Biochemist: A tryptophan on a strand, with acidic residues nearby, marks this site on ferrihemoglobin reductase from Hexamita inflata. The binder is a nanobody, and numbering runs sequentially along each chain.

The target: MDRRMAVRKQMLEEFFKSLEGRNLLTKQQASEIRIKPEEVCKHNNYKDAWFSFRGYVYDVTPYNDFHPGGLGCFAEFFGYDVTNAVMVHRHVNIESYIGKLVIGILDGEPLLPNSKKLQIEKGHL

The starting nanobody: QLQLVESGGGLVQAGGSMRLSCAASRNIRIYNVGWHRQAPGKQRELVAKISNGSEIYADSVKGRFTISRDNTKNTVYLQMNSLKVEDTAVYYCAATSKSDFRDYWGQGTQVTVSS

Structure prediction before any mutation:
Amino acid sequence: MDRRMAVRKQMLEEFFKSLEGRNLLTKQQASEIRIKPEEVCKHNNYKDAWFSFRGYVYDVTPYNDFHPGGLGCFAEFFGYDVTNAVMVHRHVNIESYIGKLVIGILDGEPLLPNSKKLQIEKGHL
Amino acid sequence: QLQLVESGGGLVQAGGSMRLSCAASRNIRIYNVGWHRQAPGKQRELVAKISNGSEIYADSVKGRFTISRDNTKNTVYLQMNSLKVEDTAVYYCAATSKSDFRDYWGQGTQVTVSS
Repeated sequence: MDRRMAVRKQMLEEFFKSLEGRNLLTKQQASEIRIKPEEVCKHNNYKDAWFSFRGYVYDVTPYNDFHPGGLGCFAEFFGYDVTNAVMVHRHVNIESYIGKLVIGILDGEPLLPNSKKLQIEKGHL
Repeated sequence: QLQLVESGGGLVQAGGSMRLSCAASRNIRIYNVGWHRQAPGKQRELVAKISNGSEIYADSVKGRFTISRDNTKNTVYLQMNSLKVEDTAVYYCAATSKSDFRDYWGQGTQVTVSS
């Protein structure tokens, strides 16, 4: 294991340790909770951040608190669906970061931020 | 440090209504609040939550239960309408600090729905 992977692994272990004792849902439990995309959109900033990924909704606020800026380019997707943006960055396994933060399943069509809708319209994404 | 005390549980006939209350020892505005329940032999499950202004409900209670809060009284409510026998459980009030994400729980109140 190279040095960069070892440092990243240790940081993730520290994050998961910080979650001990928190009332987190399993994906099975989350599948019984449906959340509309319009509701997800209300949580669109660093201190109150939700997004959807592959049909699940995550509250990533605790990760932002633990590692400010750590979600990097995905921060513009707070309030929206991040699936396509993550899949374009094929070396990123976002569920290894946030997988324990699931809060429900998306009930409706995934939404994109206006800046990404414009980029898709112009052919950039 | 945050203390939560549930009240309002008891016996109710199927089809009836009941309101649970949860008195908090501190200003609940700085918490995300919710209700969970645990039926005999089952795992505790989320019933309803207010998370930064969004009301989230389990599918099994959506349309029948309403969560609300009164910040001036530091009280969280769960209005339960059209109760079913499968709603029988111990109901727990829960709060999560918005700043450090620590969870706090009440002692629970029994709700029994008879057919």

Structural biologist: All structures and binding effects here come from a prediction model, not from laboratory measurement.

Biochemist: The first round is S54I, in the binder's CDR2. What does the serine touch, and how does isoleucine fare?

Structural biologist: S54 hydrogen-bonds to target E39 and H43 and rests against E39 and the tryptophan, W50. With isoleucine, predicted binding is far weaker. No reliable pose emerges, plausibly because those bonds need the hydroxyl.

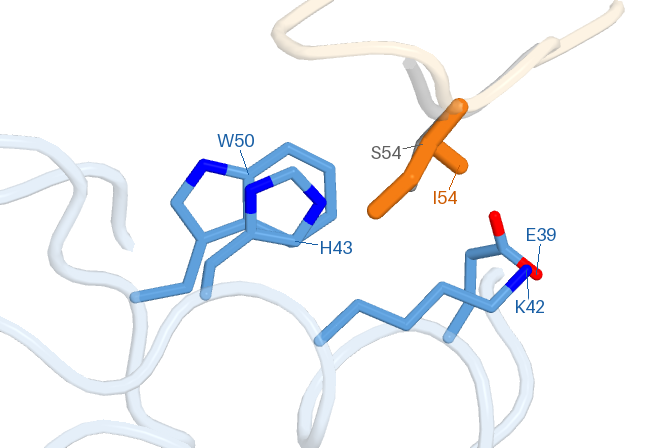
S54I, with the old side chain gray, the new one orange, and target E39, K42, H43 and W50 blue. Here and below, any dashes link polar atoms that lie close in one sampled model; the text follows the consensus of the predictions, so the two can differ.

Biochemist: What about S51M in CDR2 together with D103L in CDR3?

Structural biologist: S51 grazes target H43, W50 and D59, while D103 lies against target R22 and N23 and hydrogen-bonds to the N23 backbone. The pair ranks far worse. The binder cannot be placed confidently, and either mutation could be responsible.

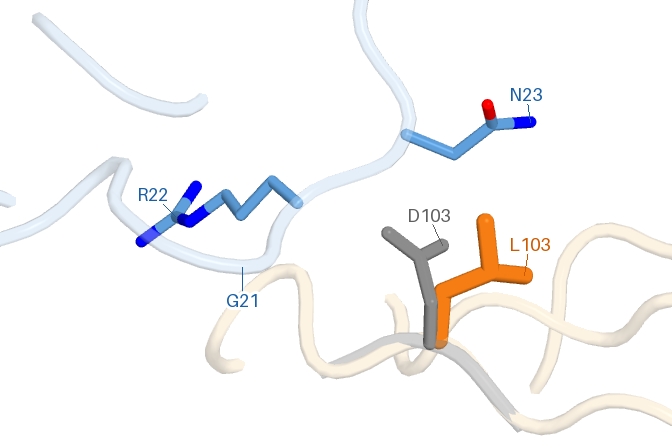
D103L beside target G21, R22 and N23.

Biochemist: And Y57S, in CDR2?

Structural biologist: The tyrosine only brushes target E32, I33 and R34. Serine is predicted to be beneficial, so this variant becomes the incumbent, the design that later mutations build on and are compared with. S57 still skims E32 and I33, and the contacts don't explain the gain.

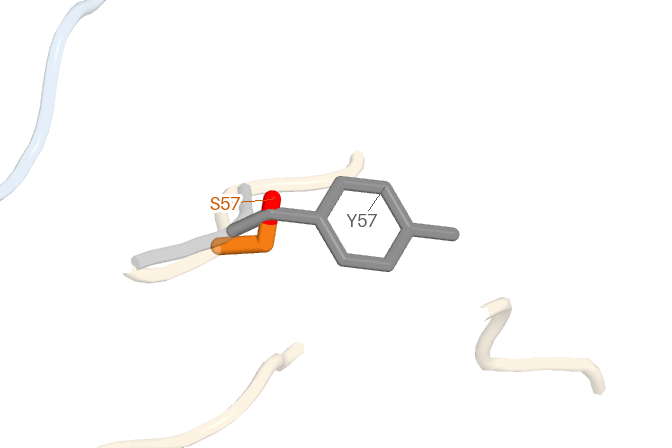
Y57S on the binder.

Biochemist: Next come D100T and F101N, both in CDR3.

Structural biologist: D100 hardly reaches target R22, whereas F101 sits against target R22, T61, P62 and D65. By the model, the variant is much less likely to bind. It has no dependable pose. I suspect the lost ring, though the two mutations aren't separated.

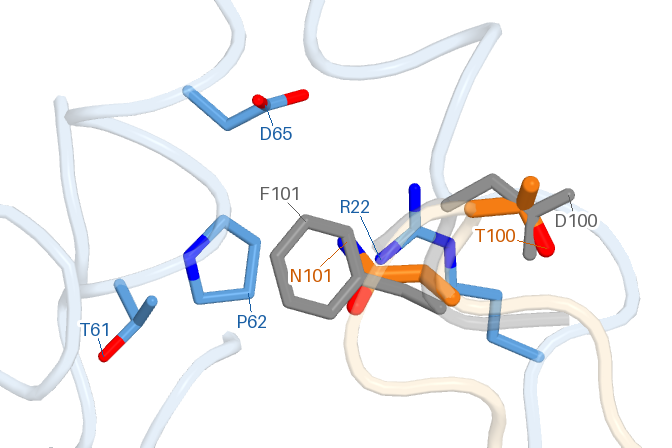
D100T and F101N near target R22, T61, P62 and D65.

Biochemist: How does S54I do now that S57 is in place?

Structural biologist: S54 still bonds to target E39 and H43, beside W50. Isoleucine again ranks far worse, with no convincing placement, so the change at 57 apparently does nothing to relax this position.

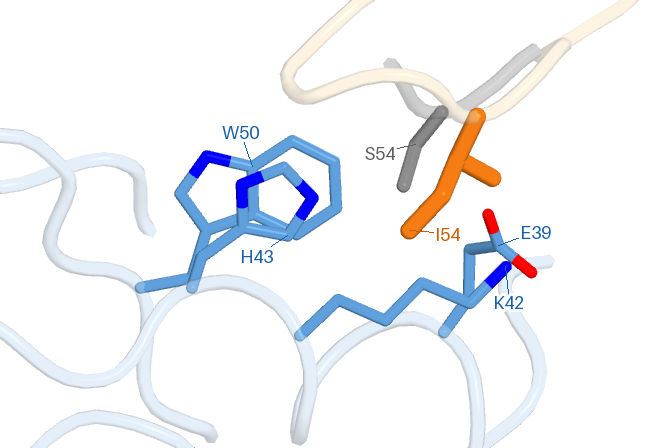
S54I among target E39, K42, H43 and W50.

Biochemist: And leucine there, S54L?

Structural biologist: It replaces the same hydrogen-bonding serine and is predicted to diminish binding sharply. The pose is uncertain. Leucine branches farther from the backbone than isoleucine, so the branch point alone seems not to be the problem.

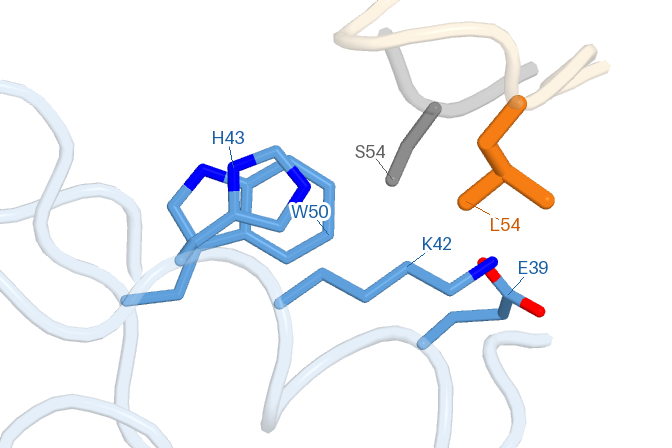
S54L with target E39, K42, H43 and W50.

Biochemist: What happens with N52K, also in CDR2?

Structural biologist: N52 lies against D48, in a target loop, and hydrogen-bonds to it. Lysine is predicted to be strongly deleterious, and no trustworthy complex results. Its charge should suit aspartate, but it may be too long for this spot.

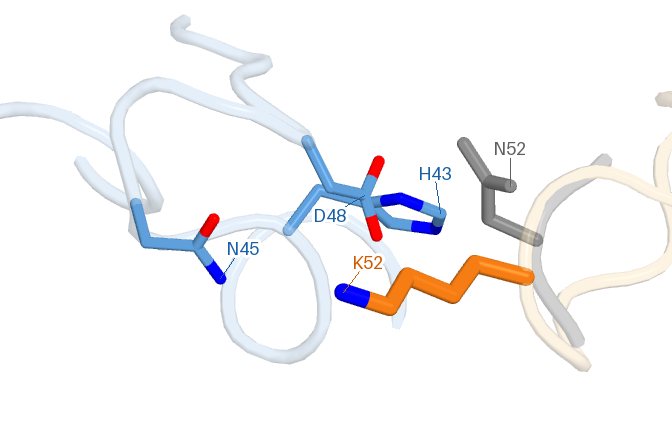
N52K near target H43, N45 and D48.

Biochemist: What does D103L do by itself?

Structural biologist: In the incumbent, D103 hydrogen-bonds to the backbone of target N23. Predicted binding is much weaker with leucine, and the pose is unresolved. Its side chain cannot make that bond, which could suffice to explain the earlier result with S51M.

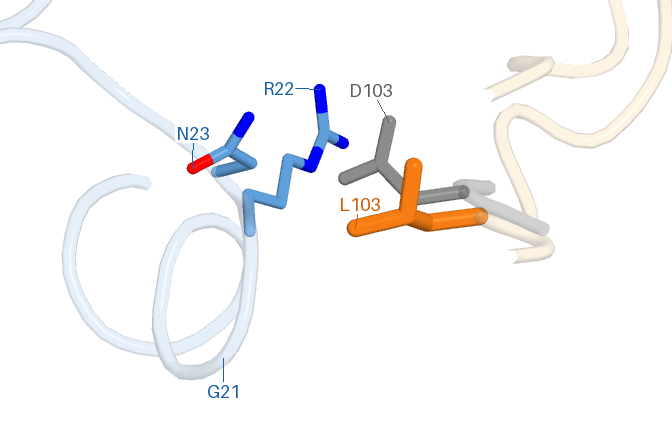
D103L next to target G21, R22 and N23.

Biochemist: Back in CDR2, how about N52S?

Structural biologist: This swaps out the asparagine bonded to target D48, and it ranks far worse. Serine only grazes target H43 and D48, and binder D59 stops packing against target E32. Though polar, serine is probably too short to keep the bond.

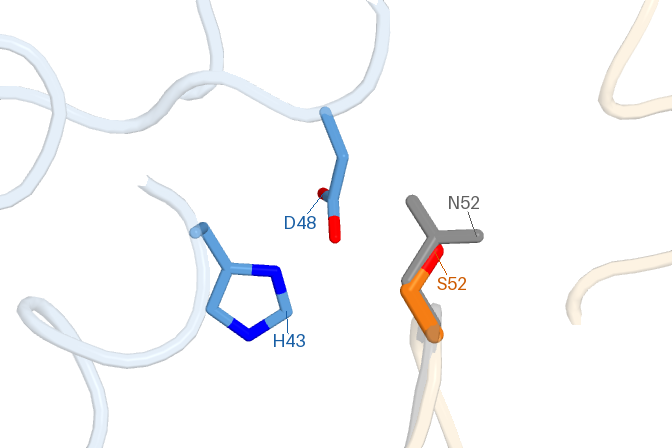
N52S beside target H43 and D48.

Biochemist: And S54A?

Structural biologist: That removes just the hydroxyl that bonds to target E39 and H43. The model finds the variant far less likely to bind and settles on no pose. Since alanine is small, the missing hydrogen bonds explain all the replacements at 54 better than crowding does.

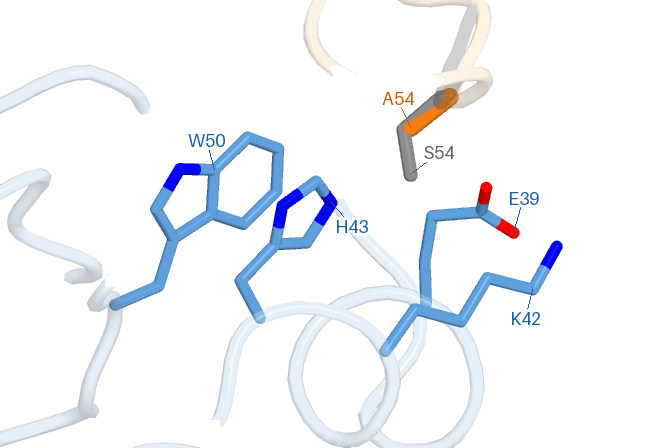
S54A among target E39, K42, H43 and W50.

Biochemist: The next round pairs I56L in CDR2 with F101Y in CDR3.

Structural biologist: I56 currently rests on target I35, and F101 on target R22, T61, P62 and D65. The pair is predicted to boost binding, and both are carried forward. L56 touches I35 and W50. Y101 gives up T61, keeps the others and adds a hydrogen bond to D65. Either the wider nonpolar contact or the new hydroxyl could account for the gain. Binder D59 also loses its packing against target E32.

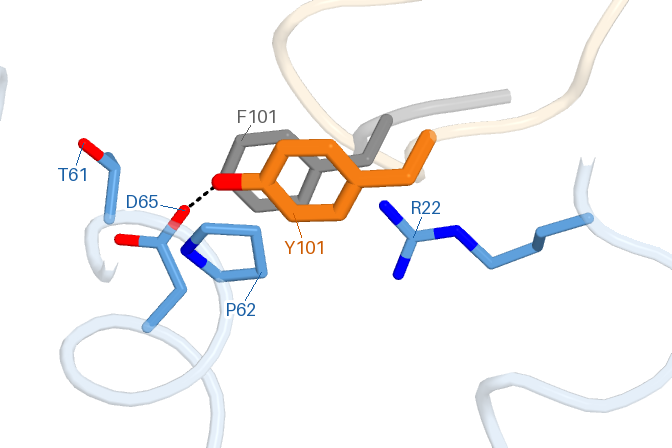
F101Y with target R22, T61, P62 and D65.

Biochemist: What about N52Y?

Structural biologist: N52 still holds target D48. Tyrosine is predicted to be highly deleterious, leaving no credible pose. With longer, shorter and aromatic replacements all losing, asparagine's particular reach and bonding geometry seem to matter.

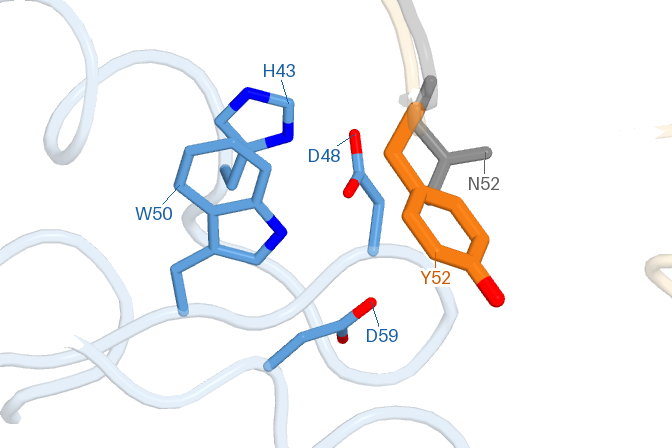
N52Y near target H43, D48, W50 and D59.

Biochemist: And its neighbor, with S51L?

Structural biologist: S51 makes only glancing contact with target H43, W50 and D59. Predicted binding is stronger with leucine, which joins the incumbent. It nestles against W50 and I103, both on target strands, probably covering a hydrophobic patch that serine leaves open.

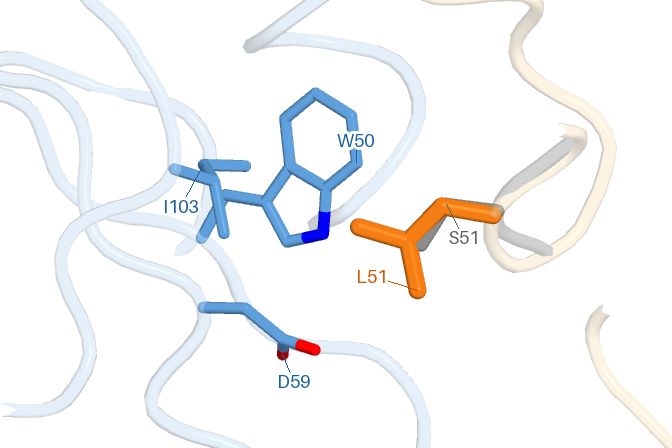
S51L beside target W50, D59 and I103.

Biochemist: Suppose S57Y is combined with D103N.

Structural biologist: S57 skims target E32 and I33, and D103 touches target N23 and bonds to its backbone. The combination ranks far worse. Y57 makes only faint contacts, while N103 lies against target R22 and N23 and bonds to the G21 backbone instead. Binder D59 regains its packing on target E32. The shifted bond may hurt, but restoring tyrosine also undoes an earlier gain, so the blame can't be assigned.

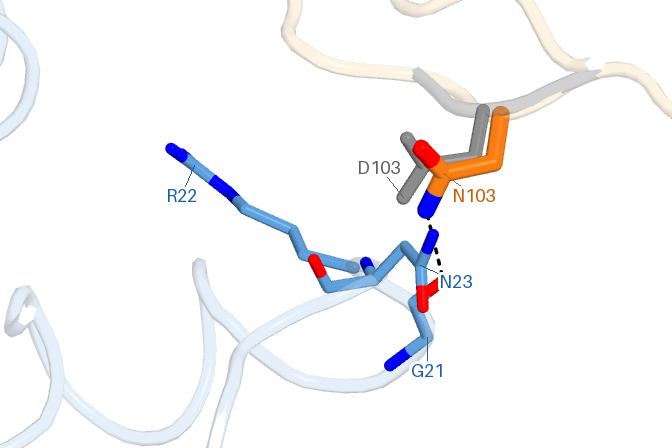
D103N with target G21, R22 and N23.

Biochemist: How about Y101N with D103Y?

Structural biologist: Y101 contacts target R22 and P62 and bonds to D65, and D103 holds the target's N23 backbone. Together the mutations are predicted to diminish binding greatly. N101 bonds to target R22 and the S18 backbone, and Y103 merely leans on N23. Elsewhere, binder H36 loses its bond to N23, and binder L46 and N52 lose packing on target L25 and D48, respectively. That suggests the whole binder shifts.

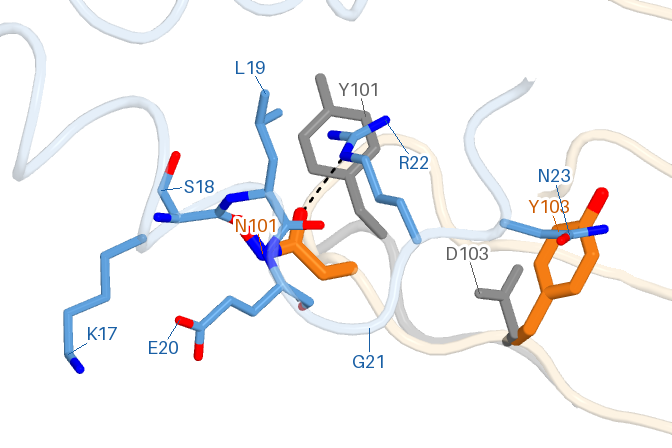
Y101N and D103Y along target residues K17 to N23.

Biochemist: What does A58P do, in CDR2?

Structural biologist: A58 scarcely meets target E32 and I33. Proline is predicted to be neutral, so the incumbent keeps alanine. The ring packs against E32, and binder E45 replaces binder D59 as the negative charge close to that glutamate, perhaps trading one repulsion for another.

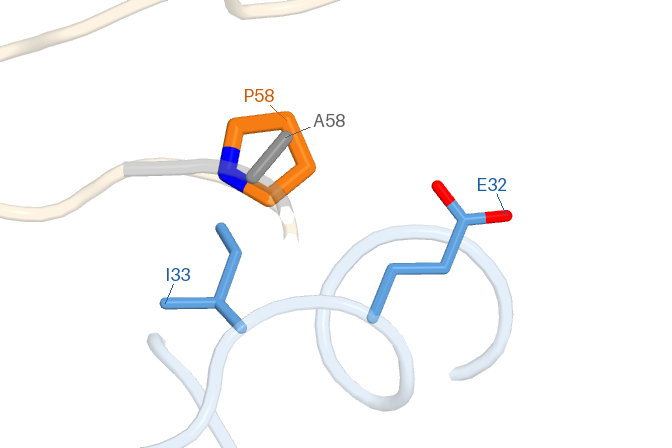
A58P beside target E32 and I33.

Biochemist: And L51I?

Structural biologist: L51 sits against target W50 and I103. Its isomer ranks worse. Isoleucine touches both as well, so the contacts alone don't explain it, though branching next to the backbone may fit less well.

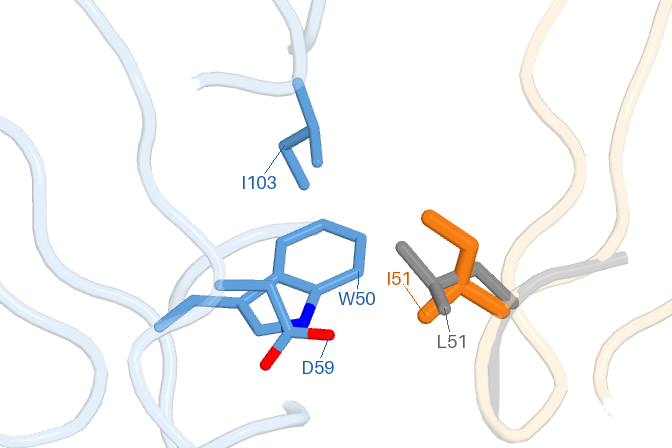
L51I near target W50, D59 and I103.

Biochemist: What about L51V?

Structural biologist: Compared with leucine on those same two target residues, predicted binding is weaker. Valine keeps W50 but loses I103, presumably for lack of reach, and it shares isoleucine's early branch.

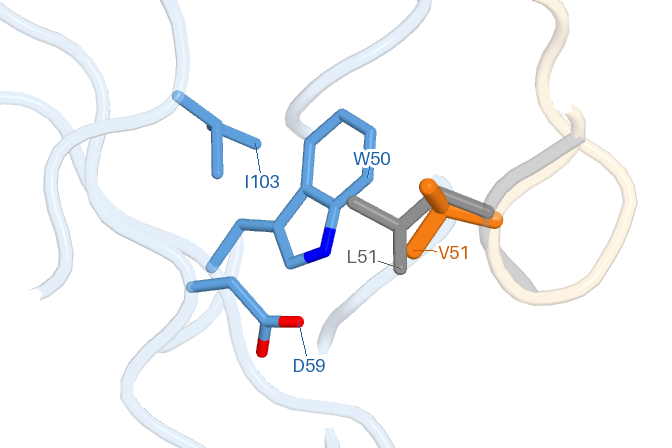
L51V with target W50, D59 and I103.

Biochemist: Which design stands highest overall?

Structural biologist: The one carrying S51L, I56L, Y57S and F101Y. It ranks far better than the start, and its interface is predicted with confidence.

Its sequence: QLQLVESGGGLVQAGGSMRLSCAASRNIRIYNVGWHRQAPGKQRELVAKILNGSELSADSVKGRFTISRDNTKNTVYLQMNSLKVEDTAVYYCAATSKSDYRDYWGQGTQVTVSS

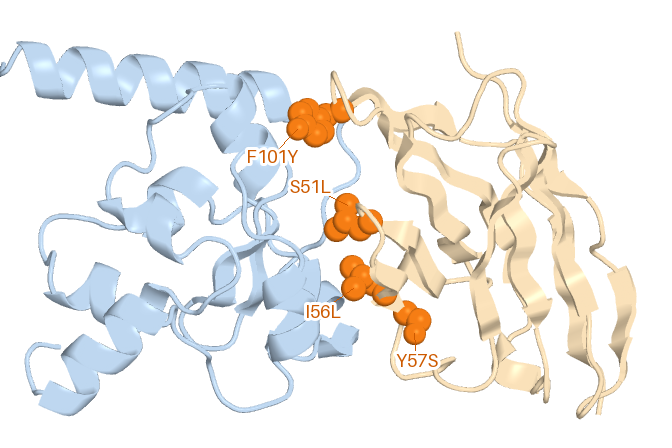
The whole final complex, with the target pale blue, the binder pale orange, and the side chains that differ from the start as orange spheres.

Biochemist: So what does this target want from a binder?

Structural biologist: The predictions favor precise polar contacts beside a hydrophobic patch. In CDR2, that means N52 for target D48, S54 for target E39 and H43, and leucine at 51 for target W50 and I103. Binder L56 ends up against target I35 and I103, and serine is preferred to tyrosine at 57.

In CDR3, they favor an aromatic ring at 101 against target R22, P62 and D65, although tyrosine's advantage appears only together with L56. Aspartate at 103 holds the backbone of target N23.

The framework contributes contacts that no round tests directly. Binder H36 and W105 meet target N23, and binder L46 covers target L25 and I33. Binder D59 forms a salt bridge with target R34, whose backbone bonds to binder K62.

The predictions argue against nonpolar residues at 54, replacing N52 or D103, and isoleucine or valine at 51. Less certainly, they also disfavor dropping the ring at 101. Hydrophobic bulk is favored where it meets nonpolar target surface without costing a hydrogen bond.